Substitutions in an antibody Fv directed at a DtxR-type helix-turn-helix protein

The target was an HTH dtxR-type domain-containing protein from unclassified Lachnospiraceae, possibly a single domain of it. The site combined a helix rich in polar residues with neighbouring strands and loops. Effects on binding were inferred from computed models of the complex, so neither structures nor outcomes were measured.

Target sequence: MKKKKSVEDYLKTVYILSKNKDVHGADIARAIGVSRPTVCVSLKALEEEGYILMDDAREVHLTEKGLQIAEETYERHNTLC

Starting Fv: VH: DVQLQESGPSLVKPSQTLSLTCSVTGDSFTRESLSWIRKFPGNRLEYMGYVAKEGAPYYNPSLKSRISITRDTSKNQYYLDLNSVTTEDTATYYCANRQFQYWGQGTLVTVSA VL: DIVLTQSPATLSVTPGNSVSLSCRASQSIDNFFHWYQQKSHESPRLLIKAASTLVSGIPSRFSGSGSGTDFTLSINSVETEDFGMYFCQQIDNLPTTFGGGTKLEIK

Here is the predicted structure of the unmutated complex.
């Protein structure tokens, strides 16, 4: 239930973007190709489940739990080639 | 290639503030979160909290009223302040990255009158 | 907080024999779980991440298994350098917590 494809896509996207910039919902919306309201709902769900934390500036940070999923998803994508 | 090193006083008196610095070297650490962990006599490990690169810190609720974790990105340093210490705060203090792959060597802090 | 209970507290073994160390979580944590080794006067060393993934540079005689609440670290053919403390950690829920440790000592 918790490891839906969309969860993995969001966490991987945050992981990739965070290497080069501070990550906000707009960045995620642009990268995934979905509306900002959709991203907002998804980020709140991810935060409630412990995969991310959002700070006062609305920057998105992976938790240790979120980072484990993001790294596994990223490695799986790169190794299938 | 990432190295972490704790520094600060080894002896602190009760009721004072324990202040430690974690100095970081390595190519990619400027965007990483940093955690503080302590090990008590008797081998009990306690996660103290972390600070994100530019985000609010997370603090273990057991320490929330006493702890502050901050950073100075220009110096690549992270700081731990623990207020109002007692002898029960005697421990070896470690800094570590968020994946817990890189740890400092640890610094023993004794709280004693 | 999620409690991790390690057993046994001390494990005595003759080098060359195999051992297993147990860690049990107070609630299901899927595979959000790590194993560490800590020798005297050293920092913790990450051995196994995600319950079963061997960290790069760790000898293949170490392996991890389990999911949910019951986790096992196995050391096949213990070597003298393996003696020391072993800790488990959960990263499923903040604050992350550690087990009380198992001391692996020479028999």
């Amino acid at each position: 239930m918790k490891k839906k494809k969309s969860v993995e896509d969001y966490l991987k996207t945050v992981y990739i973007l965070s290497k080069n910039k501070d990550v906000h919902g707009a960045d995620i919306a642009r990268a995934i190709g979905v509306s900002r309201p959709t991203v907002c709902v998804s980020l709140k769900a991810l935060e409630e489940e412990g995969y991310i934390l959002m700070d006062d500036a609305r920057e998105v940070h992976l938790t240790e739990k979120g980072l484990q999923i993001a790294e596994e998803t990223y490695e799986r994508h790169n190794t299938l080639c | 290639d990432v190295q972490l090193q704790e520094s600060g006083p080894s002896l602190v008196k009760p009721s004072q503030t324990l202040s430690l610095t974690c100095s970081v070297t390595g190519d990619s650490f400027t965007r990483e979160s940093l955690s503080w962990i302590r090990k008590f006599p008797g081998n009990r490990l306690e996660y103290m909290g972390y600070v994100a690169k530019e985000g609010a810190p997370y603090y273990n609720p057991s320490l929330k009223s006493r702890i502050s974790i901050t950073r100075d990105t220009s110096k690549n340093q992270y700081y731990l302040d623990l207020n109002s210490v007692t002898t029960e705060d005697t421990a070896t203090y470690y800094c570590a990255n968020r994946q817990f792959q890189y740890w400092g060597q640890g610094t023993l802090v004794t709280v004693s009158a | 907080d999620i409690v991790l209970t390690q057993s046994p507290a001390t494990l005595s073994v003759t080098p060359g024999n195999s051992v297993s160390l147990s860690c049990r979580a107070s609630q299901s944590i899927d595979n959000f779980f790590h194993w560490y080794q800590q020798k005297s006067h050293e920092s913790p060393r990450l051995l196994i991440k995600a319950a079963s993934t061997l960290v790069s540079g760790i000898p293949s005689r170490f392996s991890g298994s389990g999911s949910g609440t019951d986790f096992t670290l196995s050391i096949n053919s213990v070597e003298t350098e393996d003696f020391g403390m072993y800790f488990c950690q959960q990263i499923d829920n903040l604050p992350t917590t550690f087990g009380g440790g198992t001391k692996l000592e020479i028999k």

Residues were numbered sequentially along each chain, not by an antibody scheme. In the starting design, the first lead, the light chain and the third heavy-chain loop met target E64, K65, L67, Q68 and E71 on the helix. The other heavy-chain loops faced target L53 and H61 and the acidic D22 and E59.

In the first trial, with heavy-chain Q99L + light-chain N31L + A50S + D92Y in place, the target was predicted to be engaged far worse than by the starting design. Heavy-chain Q99 had hydrogen-bonded to target E71, while light-chain N31 bonded to target Q68, A50 packed against it and D92 paired with target K65. Leucine cannot supply side-chain hydrogen bonds and tyrosine lacks the charge, but no reliable pose emerged to show which change mattered.

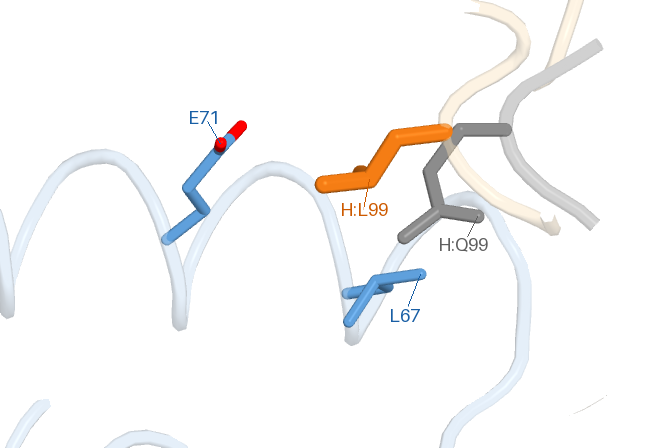
Heavy-chain Q99L beside target L67 and E71, with the old side chain gray, the new one orange and target residues blue. The close-ups each come from a single predicted structure, whose polar contacts are dashed; some don't hold up in repeat predictions, and the text doesn't count them.

Introducing heavy-chain R98T + light-chain A50L brought a predicted decline in binding. Heavy-chain R98 had formed a salt bridge with target E64 and a hydrogen bond to the target L62 backbone. Threonine was probably too short for these, and leucine may have crowded target Q68, although the variant's placement was uncertain.

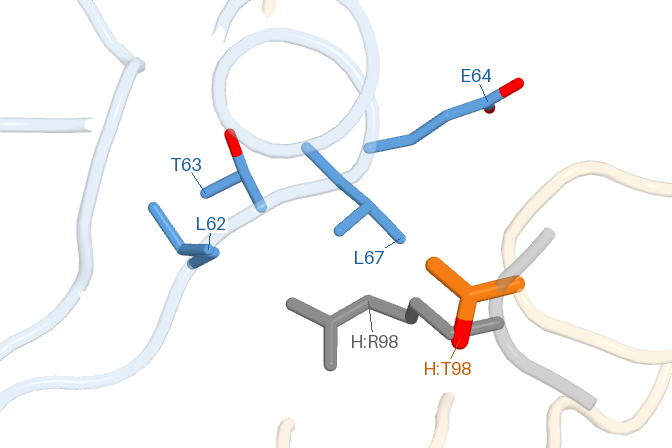
Heavy-chain R98T with target L62, T63, E64 and L67.

The variant heavy-chain S35R + R98K showed a loss in predicted affinity. S35 had only grazed target E64, and lysine preserved the charge of R98, yet the model found no dependable pose. Positive charge near E64 was apparently not sufficient in itself.

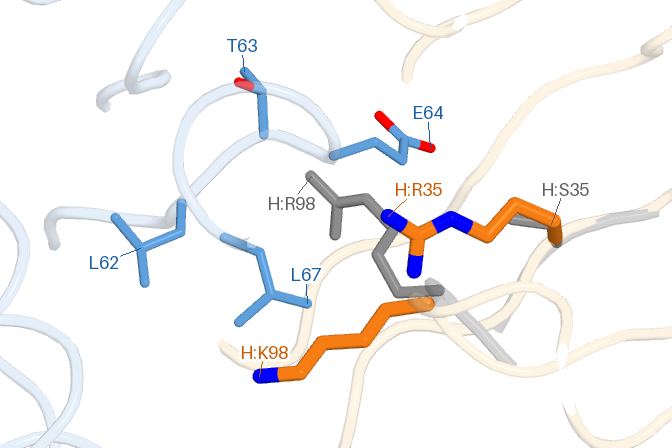
Heavy-chain S35R + R98K laid onto the earlier pose, near target L62, T63, E64 and L67.

With light-chain I91A + D92L, modelled engagement was far weaker than in the current lead. Alanine removed most of a side chain that had packed against target E64 and Q68, and leucine removed the charge paired with target K65. Either could have contributed, as the pose was unresolved.

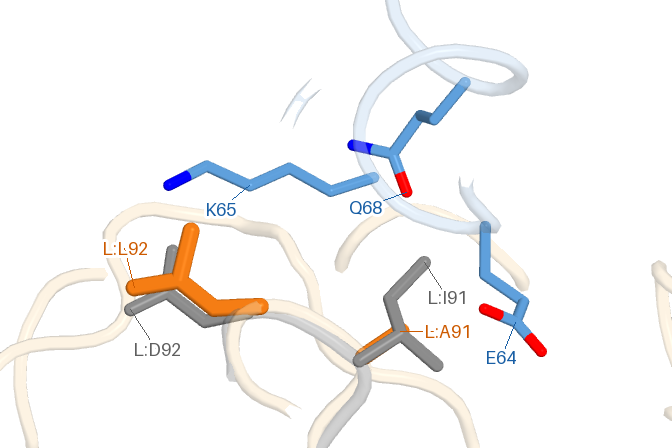
Light-chain I91A + D92L laid onto the earlier pose, near target E64, K65 and Q68.

Introducing heavy-chain E54L + light-chain D92N produced no real shift in predicted binding. Heavy-chain E54 had sat unfavorably close to target D22 and E59, whereas leucine packed against D22. Asparagine traded the salt bridge to target K65 for a hydrogen bond and packing, and heavy-chain R31 and R98 lost some packing. Gains and losses may have cancelled, and the pair was not retained.

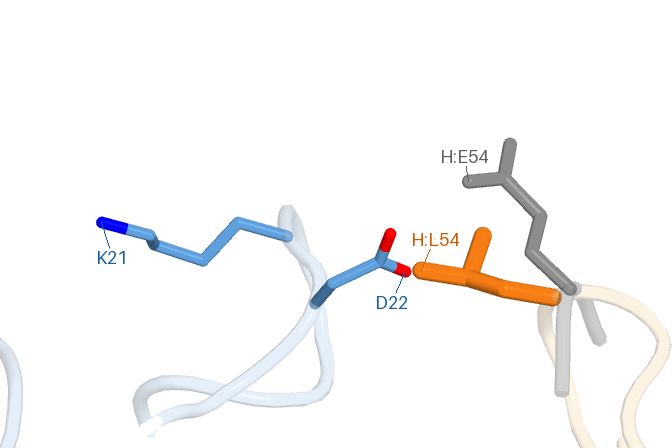
Heavy-chain E54L near target K21 and D22, with the old binder laid onto the new pose.

For light-chain N31D + I91Q, the computed result was a large loss in affinity, without a trustworthy pose. Both original residues had contacted target Q68. Aspartate cannot donate a side-chain hydrogen bond as asparagine can, and glutamine put a polar group where isoleucine had packed.

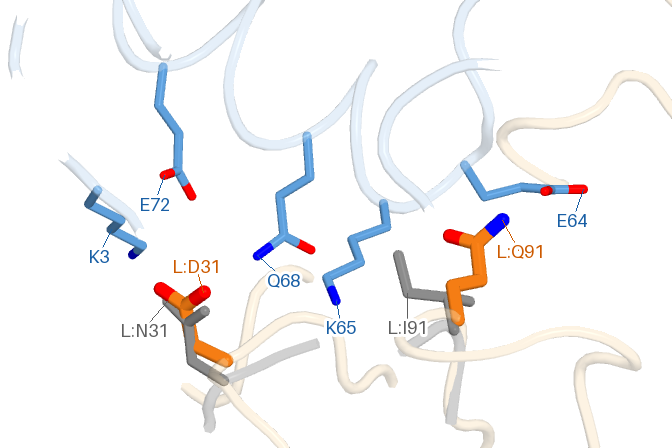
Light-chain N31D + I91Q laid onto the earlier pose, near target K3, E64, K65, Q68 and E72.

With heavy-chain R98T + light-chain F33W, the target was expected to be held far less well. Threonine again removed the arginine that reached target L62 and E64, while tryptophan enlarged a residue that had scarcely met target Q68. No settled pose was available to separate their effects.

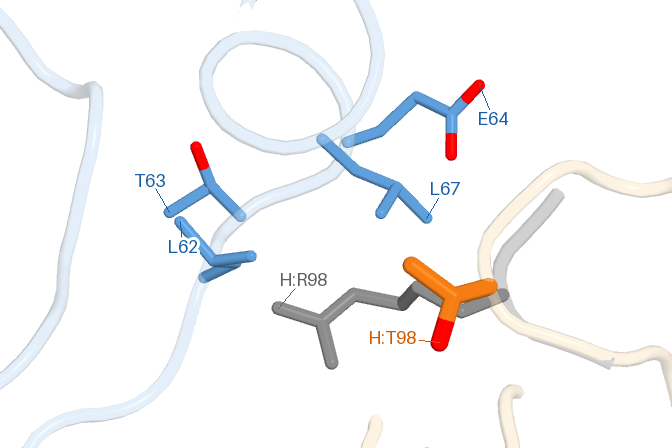
Heavy-chain R98T with target L62, T63, E64 and L67.

Introducing heavy-chain R98N + light-chain N31S + I91M + L94I led to a steep predicted decline. Light-chain L94 had lain only marginally against target L53 and E64, but the others had held target E64 or Q68. Shorter polar residues and a more flexible methionine may have loosened that hold, though the model could not place the variant reliably.

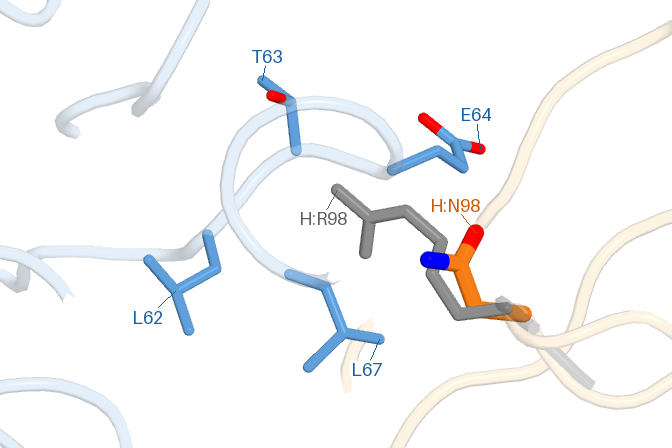
Heavy-chain R98N laid onto the earlier pose, near target L62, T63, E64 and L67.

The variant heavy-chain A52G + K53S left predicted affinity essentially unchanged. Glycine gave up most of alanine's packing on target H61, while serine hydrogen-bonded to target E59 where lysine had merely brushed D22. With added packing from heavy-chain E54 and A56, the exchange appeared even, and the current lead stood.

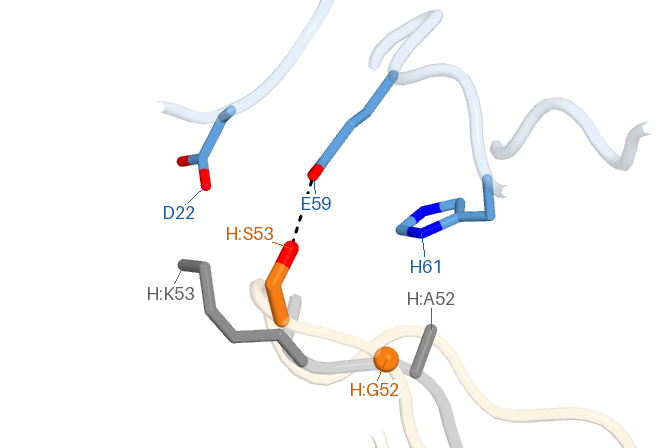
Heavy-chain A52G + K53S with target D22, E59 and H61.

With heavy-chain R31Q + R98Y + light-chain F33T + D92E, computed engagement fell far below that of the current lead. The heavy-chain substitutions removed the charges paired with target D22 and E64. In the light chain, glutamate lengthened the partner of target K65, and threonine replaced a slight contact with Q68. Without a credible pose, the loss could not be apportioned.

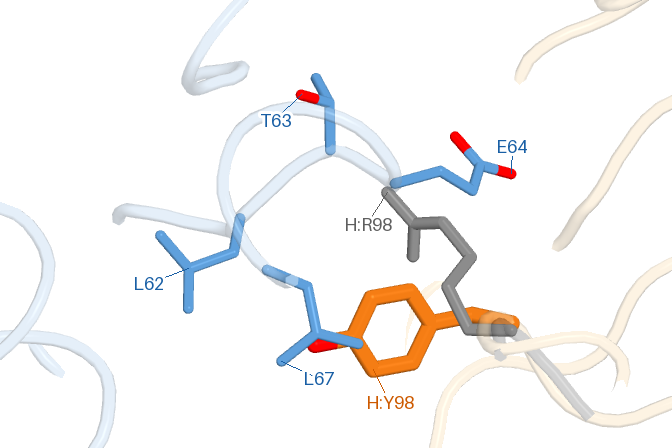
Heavy-chain R98Y laid onto the earlier pose, near target L62, T63, E64 and L67.

Introducing heavy-chain A52L + E54K gave a predicted improvement in binding. Leucine extended the packing at position 52 from target H61 to L53. Lysine replaced a repulsive glutamate, forming a salt bridge with target D22 and packing against D55. Together these seemingly outweighed lost contacts, including hydrogen bonds from heavy-chain Y47 to target E64 and from heavy-chain Q99 to target E71. This variant became the current lead.

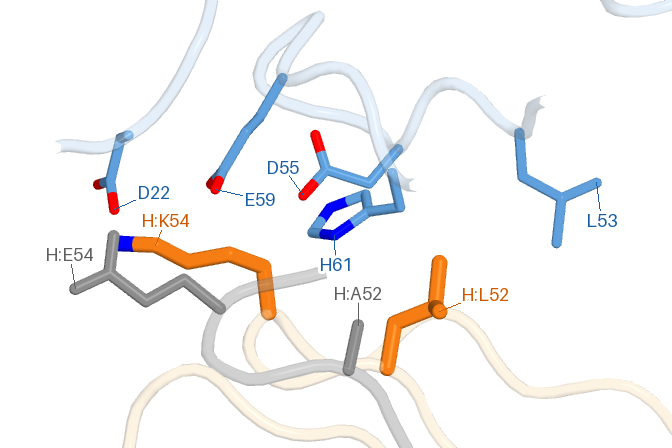
Heavy-chain A52L + E54K with target D22, L53, D55, E59 and H61.

The variant heavy-chain K54M + F100Y + light-chain F32I + I91V suffered a large loss in modelled affinity and had no convincing pose. Methionine removed the charge facing target D22, and tyrosine added a hydroxyl to the ring against target E64. Both light-chain residues shrank, plausibly weakening the packing of F32 across target K65, Q68 and I69 and of I91 on target E64.

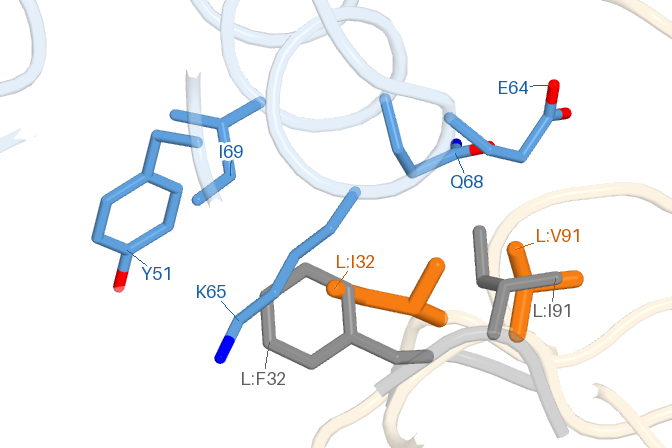
Light-chain F32I + I91V with target Y51, E64, K65, Q68 and I69.

With heavy-chain R98Y + light-chain I91P, predicted engagement was worse than in the current lead. Heavy-chain R98 by now only skimmed the target, as did tyrosine. Proline still packed against target E64, and light-chain Q89 gained a hydrogen bond to it. The contacts did not explain the decline.

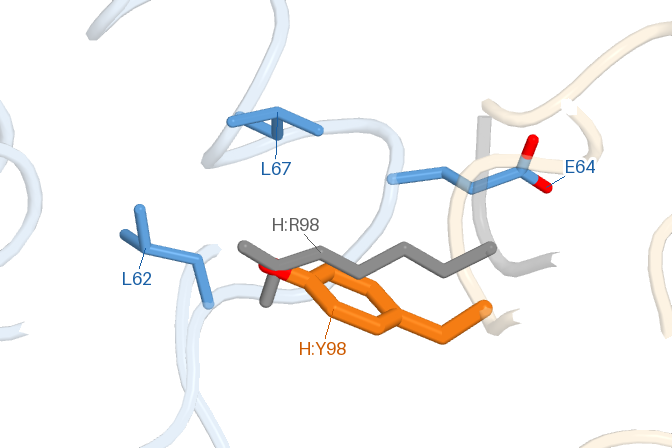
Heavy-chain R98Y with target L62, E64 and L67.

Introducing heavy-chain Y50L + Q99G yielded a large predicted improvement. Leucine kept tyrosine's packing on target L53 with less bulk. Glycine surrendered glutamine's packing on target L67, but its backbone hydrogen-bonded to target E64. The smaller residues may have allowed a closer fit, although neither was tested alone. Both were carried forward into the current lead.

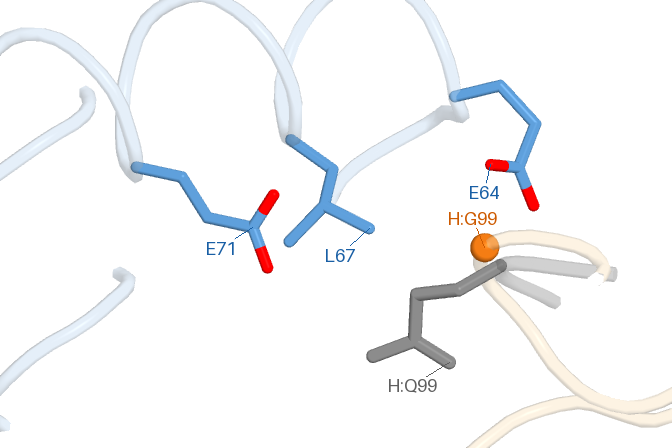
Heavy-chain Q99G with target E64, L67 and E71.

For heavy-chain G55K + Q101Y, computed affinity showed no appreciable change. Neither position had made steady contact before. Lysine now paired with target D56, tyrosine bonded to and packed against target E71, and heavy-chain R31 gained contacts with target N20, K21 and D22. Such polar contacts may barely have repaid the cost of displacing water, and the variant was set aside.

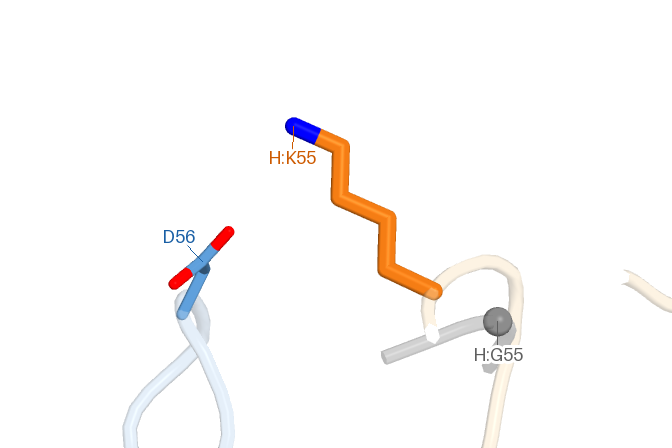
Heavy-chain G55K with target D56.

With heavy-chain G55K + P57L + R98Q + light-chain H34R, the target was predicted to be engaged better than by the current lead. Heavy-chain K55 hardly reached target D56, but L57 packed against target D55 and H61, where proline had made no steady contact. Heavy-chain Q98 kept arginine's packing on target L67 and bonded to the L62 backbone. Light-chain R34, replacing a histidine that had grazed target Q68, formed a salt bridge with target E64, perhaps making a charge at heavy-chain 98 unnecessary. Heavy-chain R31 gained contacts with target N20 and K21, while heavy-chain L52 lost target L53 and heavy-chain K54 lost its salt bridge. All four substitutions were retained.

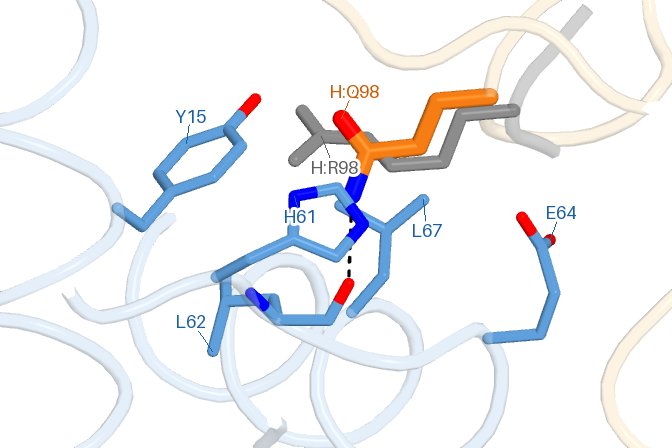
Heavy-chain R98Q with target Y15, H61, L62, E64 and L67.

This last variant was the best overall, with a confidently modelled interface and far better predicted binding than the start. It carried heavy-chain Y50L + A52L + E54K + G55K + P57L + R98Q + Q99G and light-chain H34R.

Final Fv: VH: DVQLQESGPSLVKPSQTLSLTCSVTGDSFTRESLSWIRKFPGNRLEYMGLVLKKKALYYNPSLKSRISITRDTSKNQYYLDLNSVTTEDTATYYCANQGFQYWGQGTLVTVSA VL: DIVLTQSPATLSVTPGNSVSLSCRASQSIDNFFRWYQQKSHESPRLLIKAASTLVSGIPSRFSGSGSGTDFTLSINSVETEDFGMYFCQQIDNLPTTFGGGTKLEIK

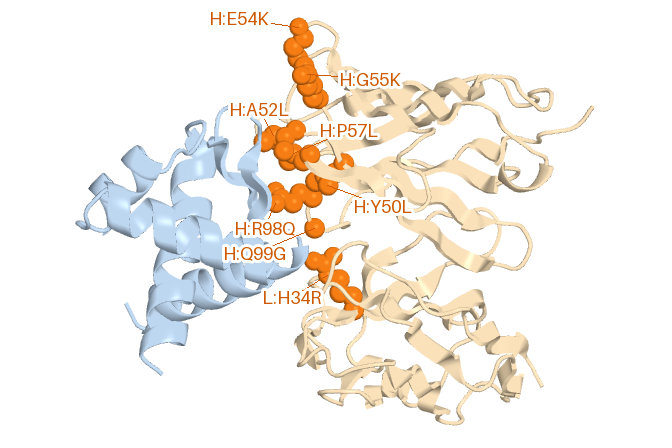
The final complex, with the target pale blue, the binder pale orange and side chains that differ from the start as orange spheres.

Overall, the predictions favored surrounding target E64 with a positive charge from light-chain R34, a backbone hydrogen bond from heavy-chain G99, and hydrophobic packing from heavy-chain F100 and light-chain I91. Along the same helix they favored aromatic light-chain F32, the amide of light-chain N31 at target Q68, and aspartate, or possibly asparagine, at light-chain 92 opposite target K65. Target H61 was well served by leucines at heavy-chain 50, 52 and 57, the target L62 backbone by a long hydrogen-bond donor such as heavy-chain Q98, and target D22 and E59 by basic heavy-chain R31 and K53.

The predictions argued against an acid beside those target carboxylates, and against replacing light-chain N31 or I91, since every variant that did so fared worse. Extra polar contacts at target D56 and E71 brought no evident benefit. Because substitutions were always made in groups, these preferences remained inferences about combinations.